Scientist: The target is the transcriptional activator RfaH from Vibrio scophthalmi: MDEIYSASSDCKRWFLVRCKSKQEQRASLNFSNQMITSYYPTIGVLKTSRGKTTLKQEALFPGYLFVHLDISSNYASKVNNTFGVYGFVNFAGKPQMVIA

The starting antibody Fv, with heavy (HC) and light (LC) chains each numbered sequentially, is: VH: QVQLVQSGAEVKKPGSSVKVSCKASGGRFIGMELSWVRQAPGQGLEWMGSILTFMDLKNYAQKFQGRVTITADESTSTAYMELSSLRSEDTAVYYCARWPGPGDGHWGQGTLVTVSS VL: DIQMTQSPSSVSASVGDRVTITCRASQGIGREFNWYQQKPGKAPKLLIYAADDLESGVPSRFSGSGSGTDFTLTISSLQPEDFATYYCQQDYNGQTFGQGTKVEIK

The two are predicted to dock like this:
Amino acid sequence: MDEIYSASSDCKRWFLVRCKSKQEQRASLNFSNQMITSYYPTIGVLKTSRGKTTLKQEALFPGYLFVHLDISSNYASKVNNTFGVYGFVNFAGKPQMVIA
Amino acid sequence: QVQLVQSGAEVKKPGSSVKVSCKASGGRFIGMELSWVRQAPGQGLEWMGSILTFMDLKNYAQKFQGRVTITADESTSTAYMELSSLRSEDTAVYYCARWPGPGDGHWGQGTLVTVSS
Amino acid sequence: DIQMTQSPSSVSASVGDRVTITCRASQGIGREFNWYQQKPGKAPKLLIYAADDLESGVPSRFSGSGSGTDFTLTISSLQPEDFATYYCQQDYNGQTFGQGTKVEIK
């Protein structure tokens, strides 16, 4: 289907959210517990500790998540009250929608 | 650790423009929100605008809308702030600052821009 | 723009004193609020983020409190290195700094 990112038949959109650096996984879990879909891209980073090298997944954009919700709902307060989350990234006075 | 290194001091005439650079090193540039903040002599801090580098998304303070342009070049890990139609009251130290996310706040060393005839 | 009003504009205090600085936002900003310290000739330094979270390396005598519109920075026992200017900042929508509070030696 080539309807991806066209005018949608649902009211949910993706928004950018700020969280504490290194707390992206915790924020994502807390969103999931509230039935809020979230996503943060990761990158593999080689880490060496005490002579051992392991591949670790780290946030590609530290301190940011994407949330999928209907912004006209009461979810704005839920996002702002989620542990580890500061709130939506706002530009021009409005939560920043991500164009997919 | 990310370090922000700014271009050197500039002396400008009224009516001209200045473009200050801010180079990030020691970390990933593409995950940054970079802000420009100025401080006139003896005055407080004044936010001018910000860019989210991974979205090329810009937000300007109302006071500077129309005079300031903020850009970023991912290939050189460098952000730029250009202020046009300079006046003497634009004399200030101009800082770039990474929006820290908790625990990672960093400011550039500042760039003195002097506007005099 | 969201206005941030600091109080007082200056404080004259002695080493060992408790210092309290307040900041009021013109609208609710949740906890998207930070405190900075600036010494002459230096870039500002982050002290407190998210209203009450202490930045790494900042001494525990600094503390922050508040949410919504009213925020407070407290220095429990002032040290010689704490004489500086302090700025509050909202980062809820754009950024706005308070006008600053200069803490001076008495």

Colleague: All structures and binding effects here are computed, not measured.

Scientist: What does HC E33Y+W99K do?

Colleague: It ranks far worse than the start. In CDR-H1, Glu33 forms a salt bridge with target Arg18 and a hydrogen bond with target Tyr64, while Trp99 in CDR-H3 lies against target Arg18 and Tyr86. The variant has no reliable pose. Removing an acid and adding a base near an arginine is a plausible cause, though the edits can't be separated.

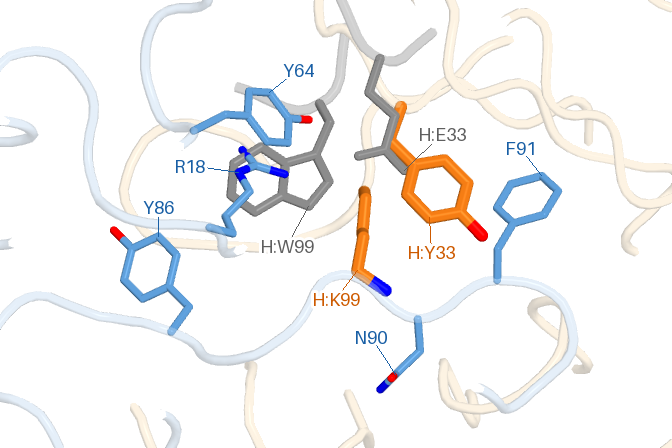
HC E33Y+W99K near target Arg18, Tyr64 and Tyr86, with old side chains gray, new ones orange and target residues blue. Throughout, dashed lines are the polar contacts of just the one model drawn; the text goes by what most predictions agree on, which may be fewer bonds.

Scientist: And LC D91R+G94Y, in CDR-L3?

Colleague: The pair is predicted to be neutral. Asp91 hydrogen-bonds to target Arg18 through its backbone, whereas Arg91 puts a positive charge beside that arginine. Tyr94 only grazes target Ala92, where glycine had no stable contact, and LC Asp53 loses its salt bridge to target Lys20. The contacts don't explain why this is tolerated.

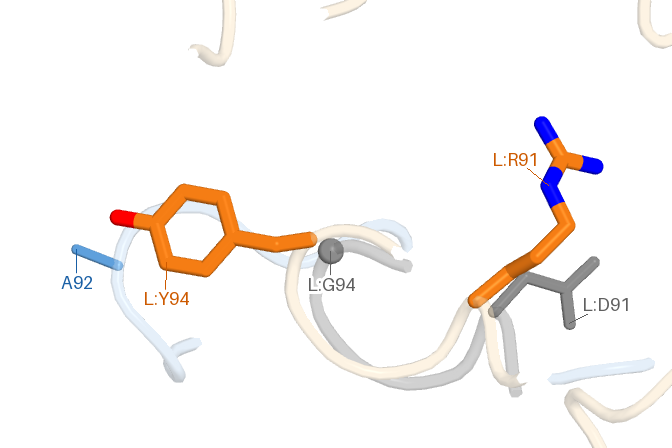
LC D91R+G94Y with target Ala92.

Scientist: How about HC L52V, in CDR-H2?

Colleague: It ranks about the same. Leucine rests against target Tyr64, while the shorter valine just brushes target Leu16. That particular leucine contact seems dispensable.

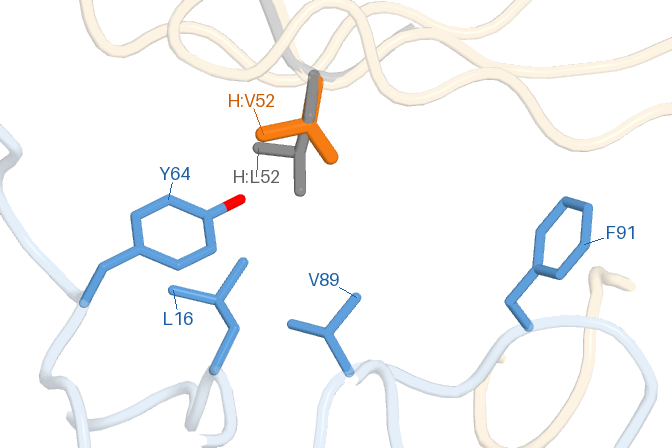
HC L52V near target Leu16, Tyr64 and Val89.

Scientist: What happens with HC P102K, in CDR-H3?

Colleague: It is predicted to be beneficial and becomes the working design. Lysine sits against target Ser21, as proline did. Elsewhere, LC Asp91 gains packing with target Tyr86, and LC Glu32 loses its salt bridge to target Arg18. Replacing rigid proline may let the loop settle differently; no new charge pair accounts for the gain.

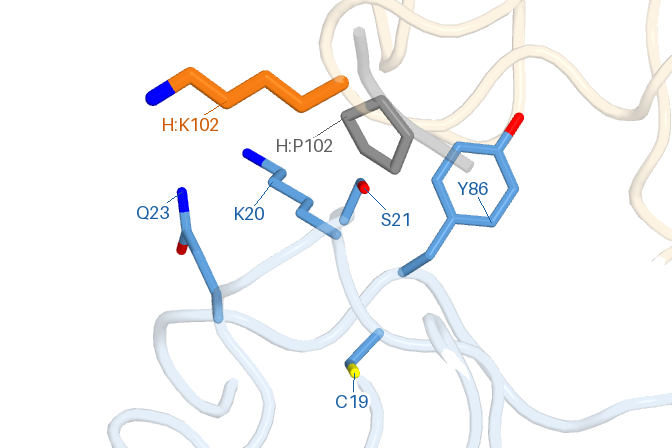
HC P102K near target Lys20, Ser21 and Tyr86.

Scientist: On that background, what about HC G101V+LC N34Q?

Colleague: That is expected to hurt. Neither glycine nor valine at this CDR-H3 position holds a stable contact, but Asn34 in CDR-L1 hydrogen-bonds to target Tyr86 and the longer glutamine doesn't. HC Trp99 also comes away from target Arg18 and Tyr86, which probably outweighs a new contact between HC Leu57 and target Phe91.

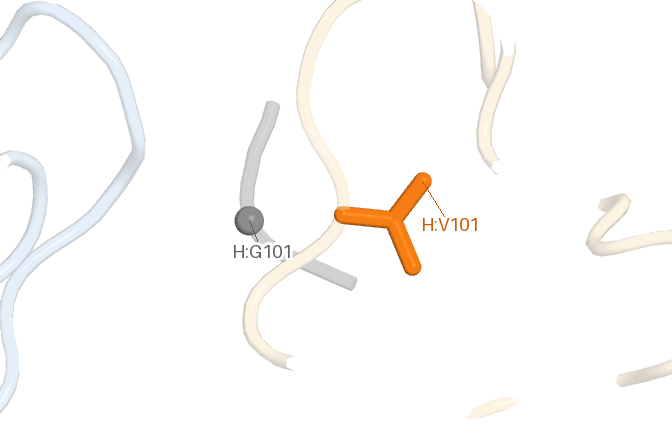
HC G101V, with the old binder overlaid on the new pose and no target residue near enough to draw.

Scientist: What does HC W99E do alone?

Colleague: It ranks lower. The indole covers target Arg18 and Tyr86, whereas glutamate only skims target Tyr64. LC Asn34 and Asp91 lose their hold on Tyr86 too, although the LC Glu32 salt bridge returns. Even near an arginine, this spot appears to favor a broad ring over a complementary charge.

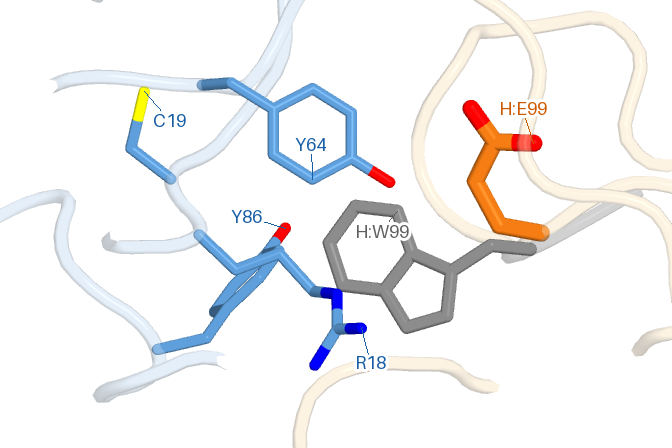
HC W99E near target Arg18, Tyr64 and Tyr86.

Scientist: And HC R28Y, in CDR-H1?

Colleague: The edit is predicted to be deleterious. In the working design, Arg28 pairs with target Glu58 and hydrogen-bonds to the backbone of target Ala59. Tyrosine makes no lasting contact, presumably lacking the charge and flexible reach. The LC Glu32 salt bridge reappears without rescuing the design.

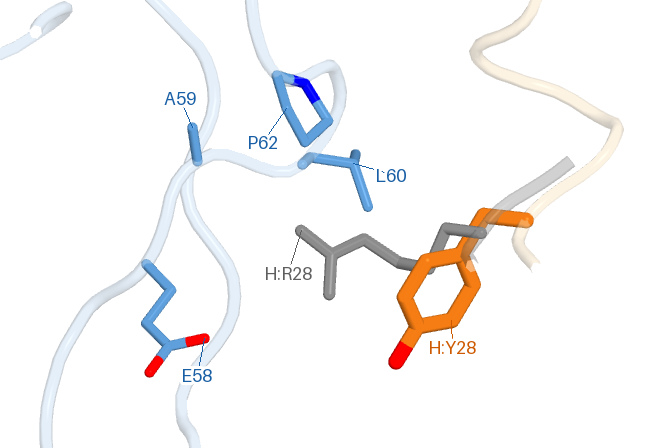
HC R28Y near target Glu58, Ala59 and Leu60.

Scientist: How does LC Y49F+Y92W fare?

Colleague: It ranks worse. Framework Tyr49 leans on target Lys20, while phenylalanine, without the hydroxyl, merely brushes target Tyr86. Trp92 keeps the backbone hydrogen bond to target Asn90. HC Lys102 loses its packing with target Ser21, and the LC Glu32 salt bridge returns. Looser contact with the Lys20–Ser21 loop may be the cost, but neither edit is isolated.

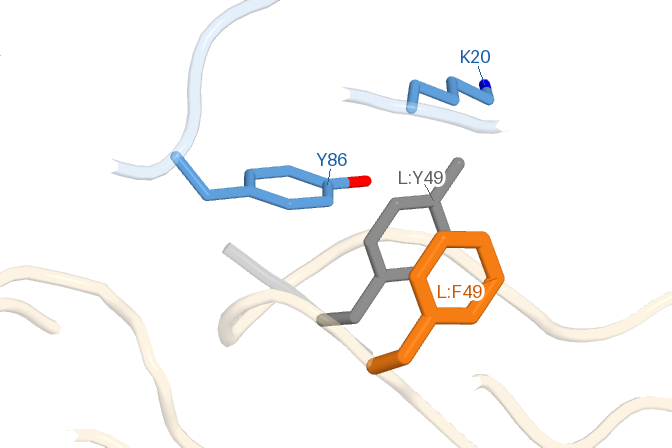
LC Y49F near target Lys20 and Tyr86.

Scientist: What about LC D91G+Y92G?

Colleague: The two glycines are expected to hurt. Their backbones hydrogen-bond to target Arg18 and Asn90, but Asp91's bond and packing with target Tyr86 disappear. HC Trp99 and LC Asn34 also let go of Tyr86, and HC Arg28 trades target Glu58 for the backbone of target Leu60. LC Glu32 gains contacts with target Arg18 and Gly87, apparently too little to offset exposing the tyrosine and loosening the loop.

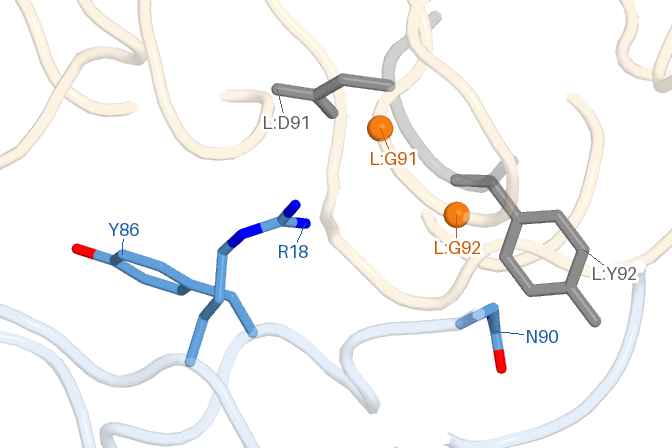
LC D91G+Y92G near target Arg18, Tyr86 and Asn90.

Scientist: And HC L52I+LC G30N?

Colleague: This ranks higher, so both edits join HC Lys102 in the working design. Isoleucine keeps leucine's contact with target Tyr64 and adds target Val89, suggesting its branching fits this hydrophobic patch. In CDR-L1, Asn30 lightly touches target Asn80, where glycine had no stable partner. LC Asn34 loses its bond to target Tyr86. Either edit could be responsible for the gain.

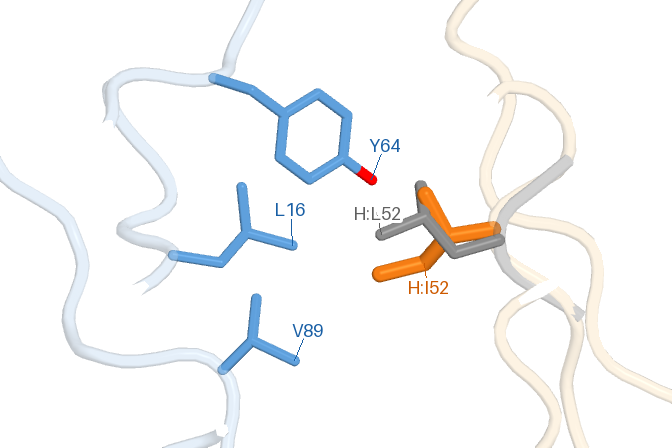
HC L52I near target Leu16, Tyr64 and Val89.

Scientist: What does HC G31A do, in CDR-H1?

Colleague: No real change is predicted. Glycine grazes target Pro62 and Tyr64, and alanine's methyl meets target Phe61. Meanwhile HC Met55 loses contact with target Leu16, so the changes may cancel.

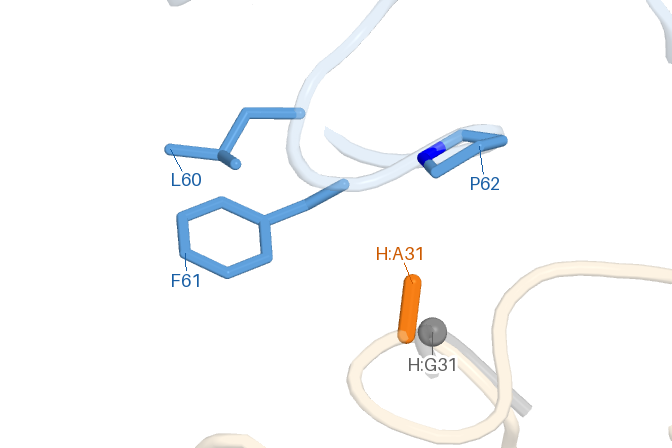
HC G31A near target Leu60, Phe61 and Pro62.

Scientist: How about HC L57E+LC Y49W?

Colleague: It ranks far lower, and the complex can't be modelled with confidence. Leu57 in CDR-H2 rests on target Gln96, while Tyr49 has no stable contact in this working design. A charge beside a largely hydrophobic patch could be at fault, as could the bulkier framework ring.

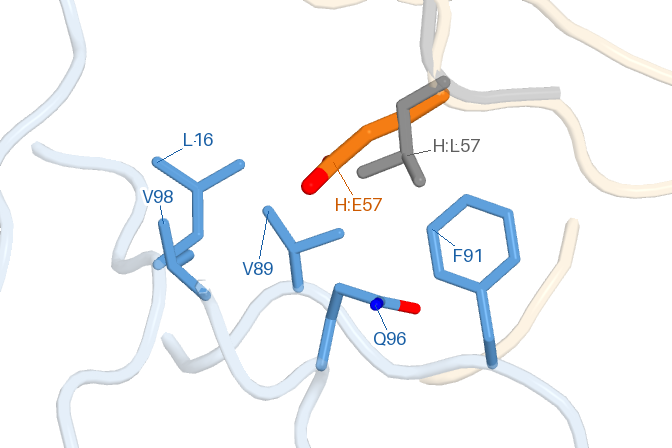
HC L57E overlaid on the earlier design's pose, near target Val89, Phe91, Gln96 and Val98.

Scientist: And HC I30R+LC E32Q?

Colleague: Together they are predicted to be neutral. Arg30 in CDR-H1 lies against target Phe61 as isoleucine did, probably through its aliphatic stem. Gln32 in CDR-L1 stays on target Tyr86, adds target Gly87 and hydrogen-bonds to the backbone of target Phe88. LC Asn34 and Asp91 regain bonds to target Tyr86 and Arg18, respectively. The extra contacts bring no clear advantage, and the edits aren't kept.

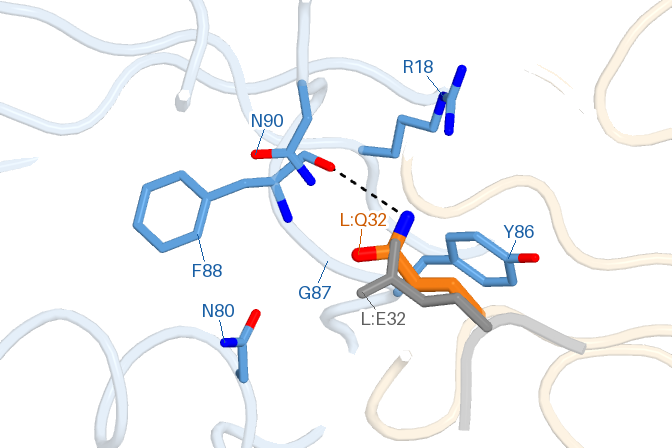
LC E32Q near target Tyr86, Gly87 and Phe88.

Scientist: What happens with HC N59Y+LC Y92D?

Colleague: The combination is predicted to be deleterious. Tyr59 in CDR-H2 keeps asparagine's contact with target Phe91 and adds a hydrogen bond to target Gln96. Asp92 adds a second bond to target Asn90, and LC Glu32 and Asp91 engage target Arg18. However, HC Ile52 leaves target Val89 and LC Asp91 leaves target Tyr86. The new polar contacts seem to be worth less than those they displace.

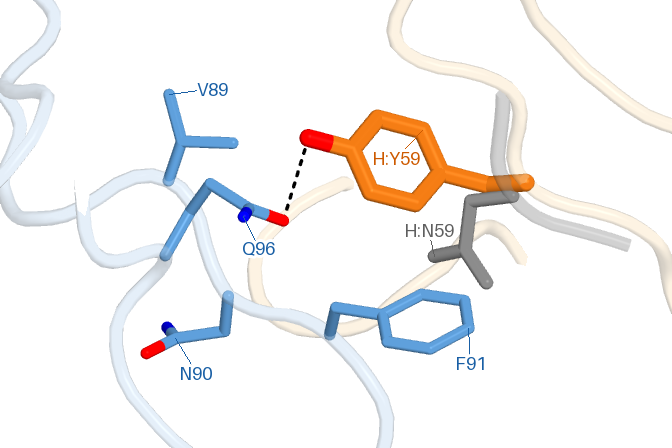
HC N59Y near target Val89, Phe91 and Gln96.

Scientist: What about HC R28S+E33Y?

Colleague: It ranks far worse, with no trustworthy pose. Arg28 had bonded to the backbone of target Ala59 and lain against target Pro62, and serine is probably too short for that. Tyr33 gives up the charge that paired with target Arg18. Both designs containing E33Y lose their pose, which points to Glu33, though each carries a second edit at a sensitive position.

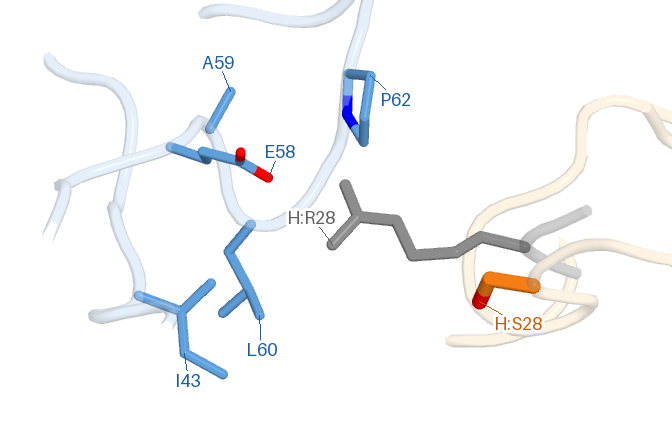
HC R28S overlaid on the earlier design's pose, near target Glu58, Ala59 and Pro62.

Scientist: And HC K102H+LC Y92H?

Colleague: This is expected to help and becomes the working design. Lys102 bonded to target Ser21 through its backbone; His102 instead hydrogen-bonds to the backbone of target Pro62 and packs against target Tyr64, roles that suit a polar ring. His92 retains the backbone bond to target Asn90. HC Trp99 gains target Cys19, LC Asn30 settles against target Asn80 and LC Asn34 regains target Tyr86, while HC Met55 loses target Leu16. The more visible change is at HC 102, but the credit belongs to the pair.

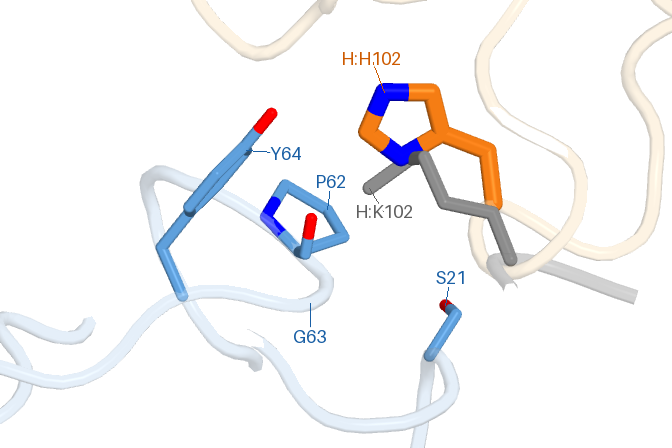
HC K102H near target Ser21, Pro62 and Tyr64.

Scientist: Which design is best overall?

Colleague: That one, carrying HC L52I+P102H and LC G30N+Y92H. It ranks far better than the start, and its interface is predicted with confidence: VH: QVQLVQSGAEVKKPGSSVKVSCKASGGRFIGMELSWVRQAPGQGLEWMGSIITFMDLKNYAQKFQGRVTITADESTSTAYMELSSLRSEDTAVYYCARWPGHGDGHWGQGTLVTVSS VL: DIQMTQSPSSVSASVGDRVTITCRASQGINREFNWYQQKPGKAPKLLIYAADDLESGVPSRFSGSGSGTDFTLTISSLQPEDFATYYCQQDHNGQTFGQGTKVEIK

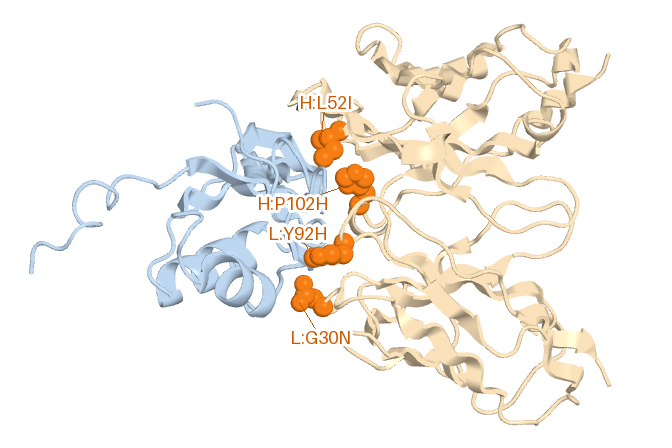
The final complex, with the target pale blue, the binder pale orange and side chains that differ from the start as orange spheres.

Scientist: So what does this target want from a binder?

Colleague: The predictions favor a binder centered on target Arg18, Tyr64 and Tyr86. That means an acid at HC 33 for Arg18, a large aromatic at HC 99 across Arg18 and Tyr86, and short polar side chains, LC Asn34 and Asp91, around Tyr86. At the edge, they favor arginine at HC 28, reaching the target backbone at Ala59.

Hydrophobic HC Ile52 and Phe54 cover the patch formed by target Leu16, Phe61, Tyr64, Phe66 and Val89, with HC Leu57 nearby. Histidine suits HC 102, and LC Tyr49 and Asp53 meet target Lys20. LC 92 bonds to target Asn90 through its backbone with every residue tried, so that bond doesn't dictate the side chain.

The predictions argue against replacing HC Arg28 or Trp99 and, less directly since those edits came in pairs, against changing HC Glu33 or LC Tyr49 or charging HC 57. Above all, they disfavor trading contact with target Tyr86 for extra polar bonds: the LC Glu32 salt bridge to target Arg18 returns repeatedly in designs that rank lower.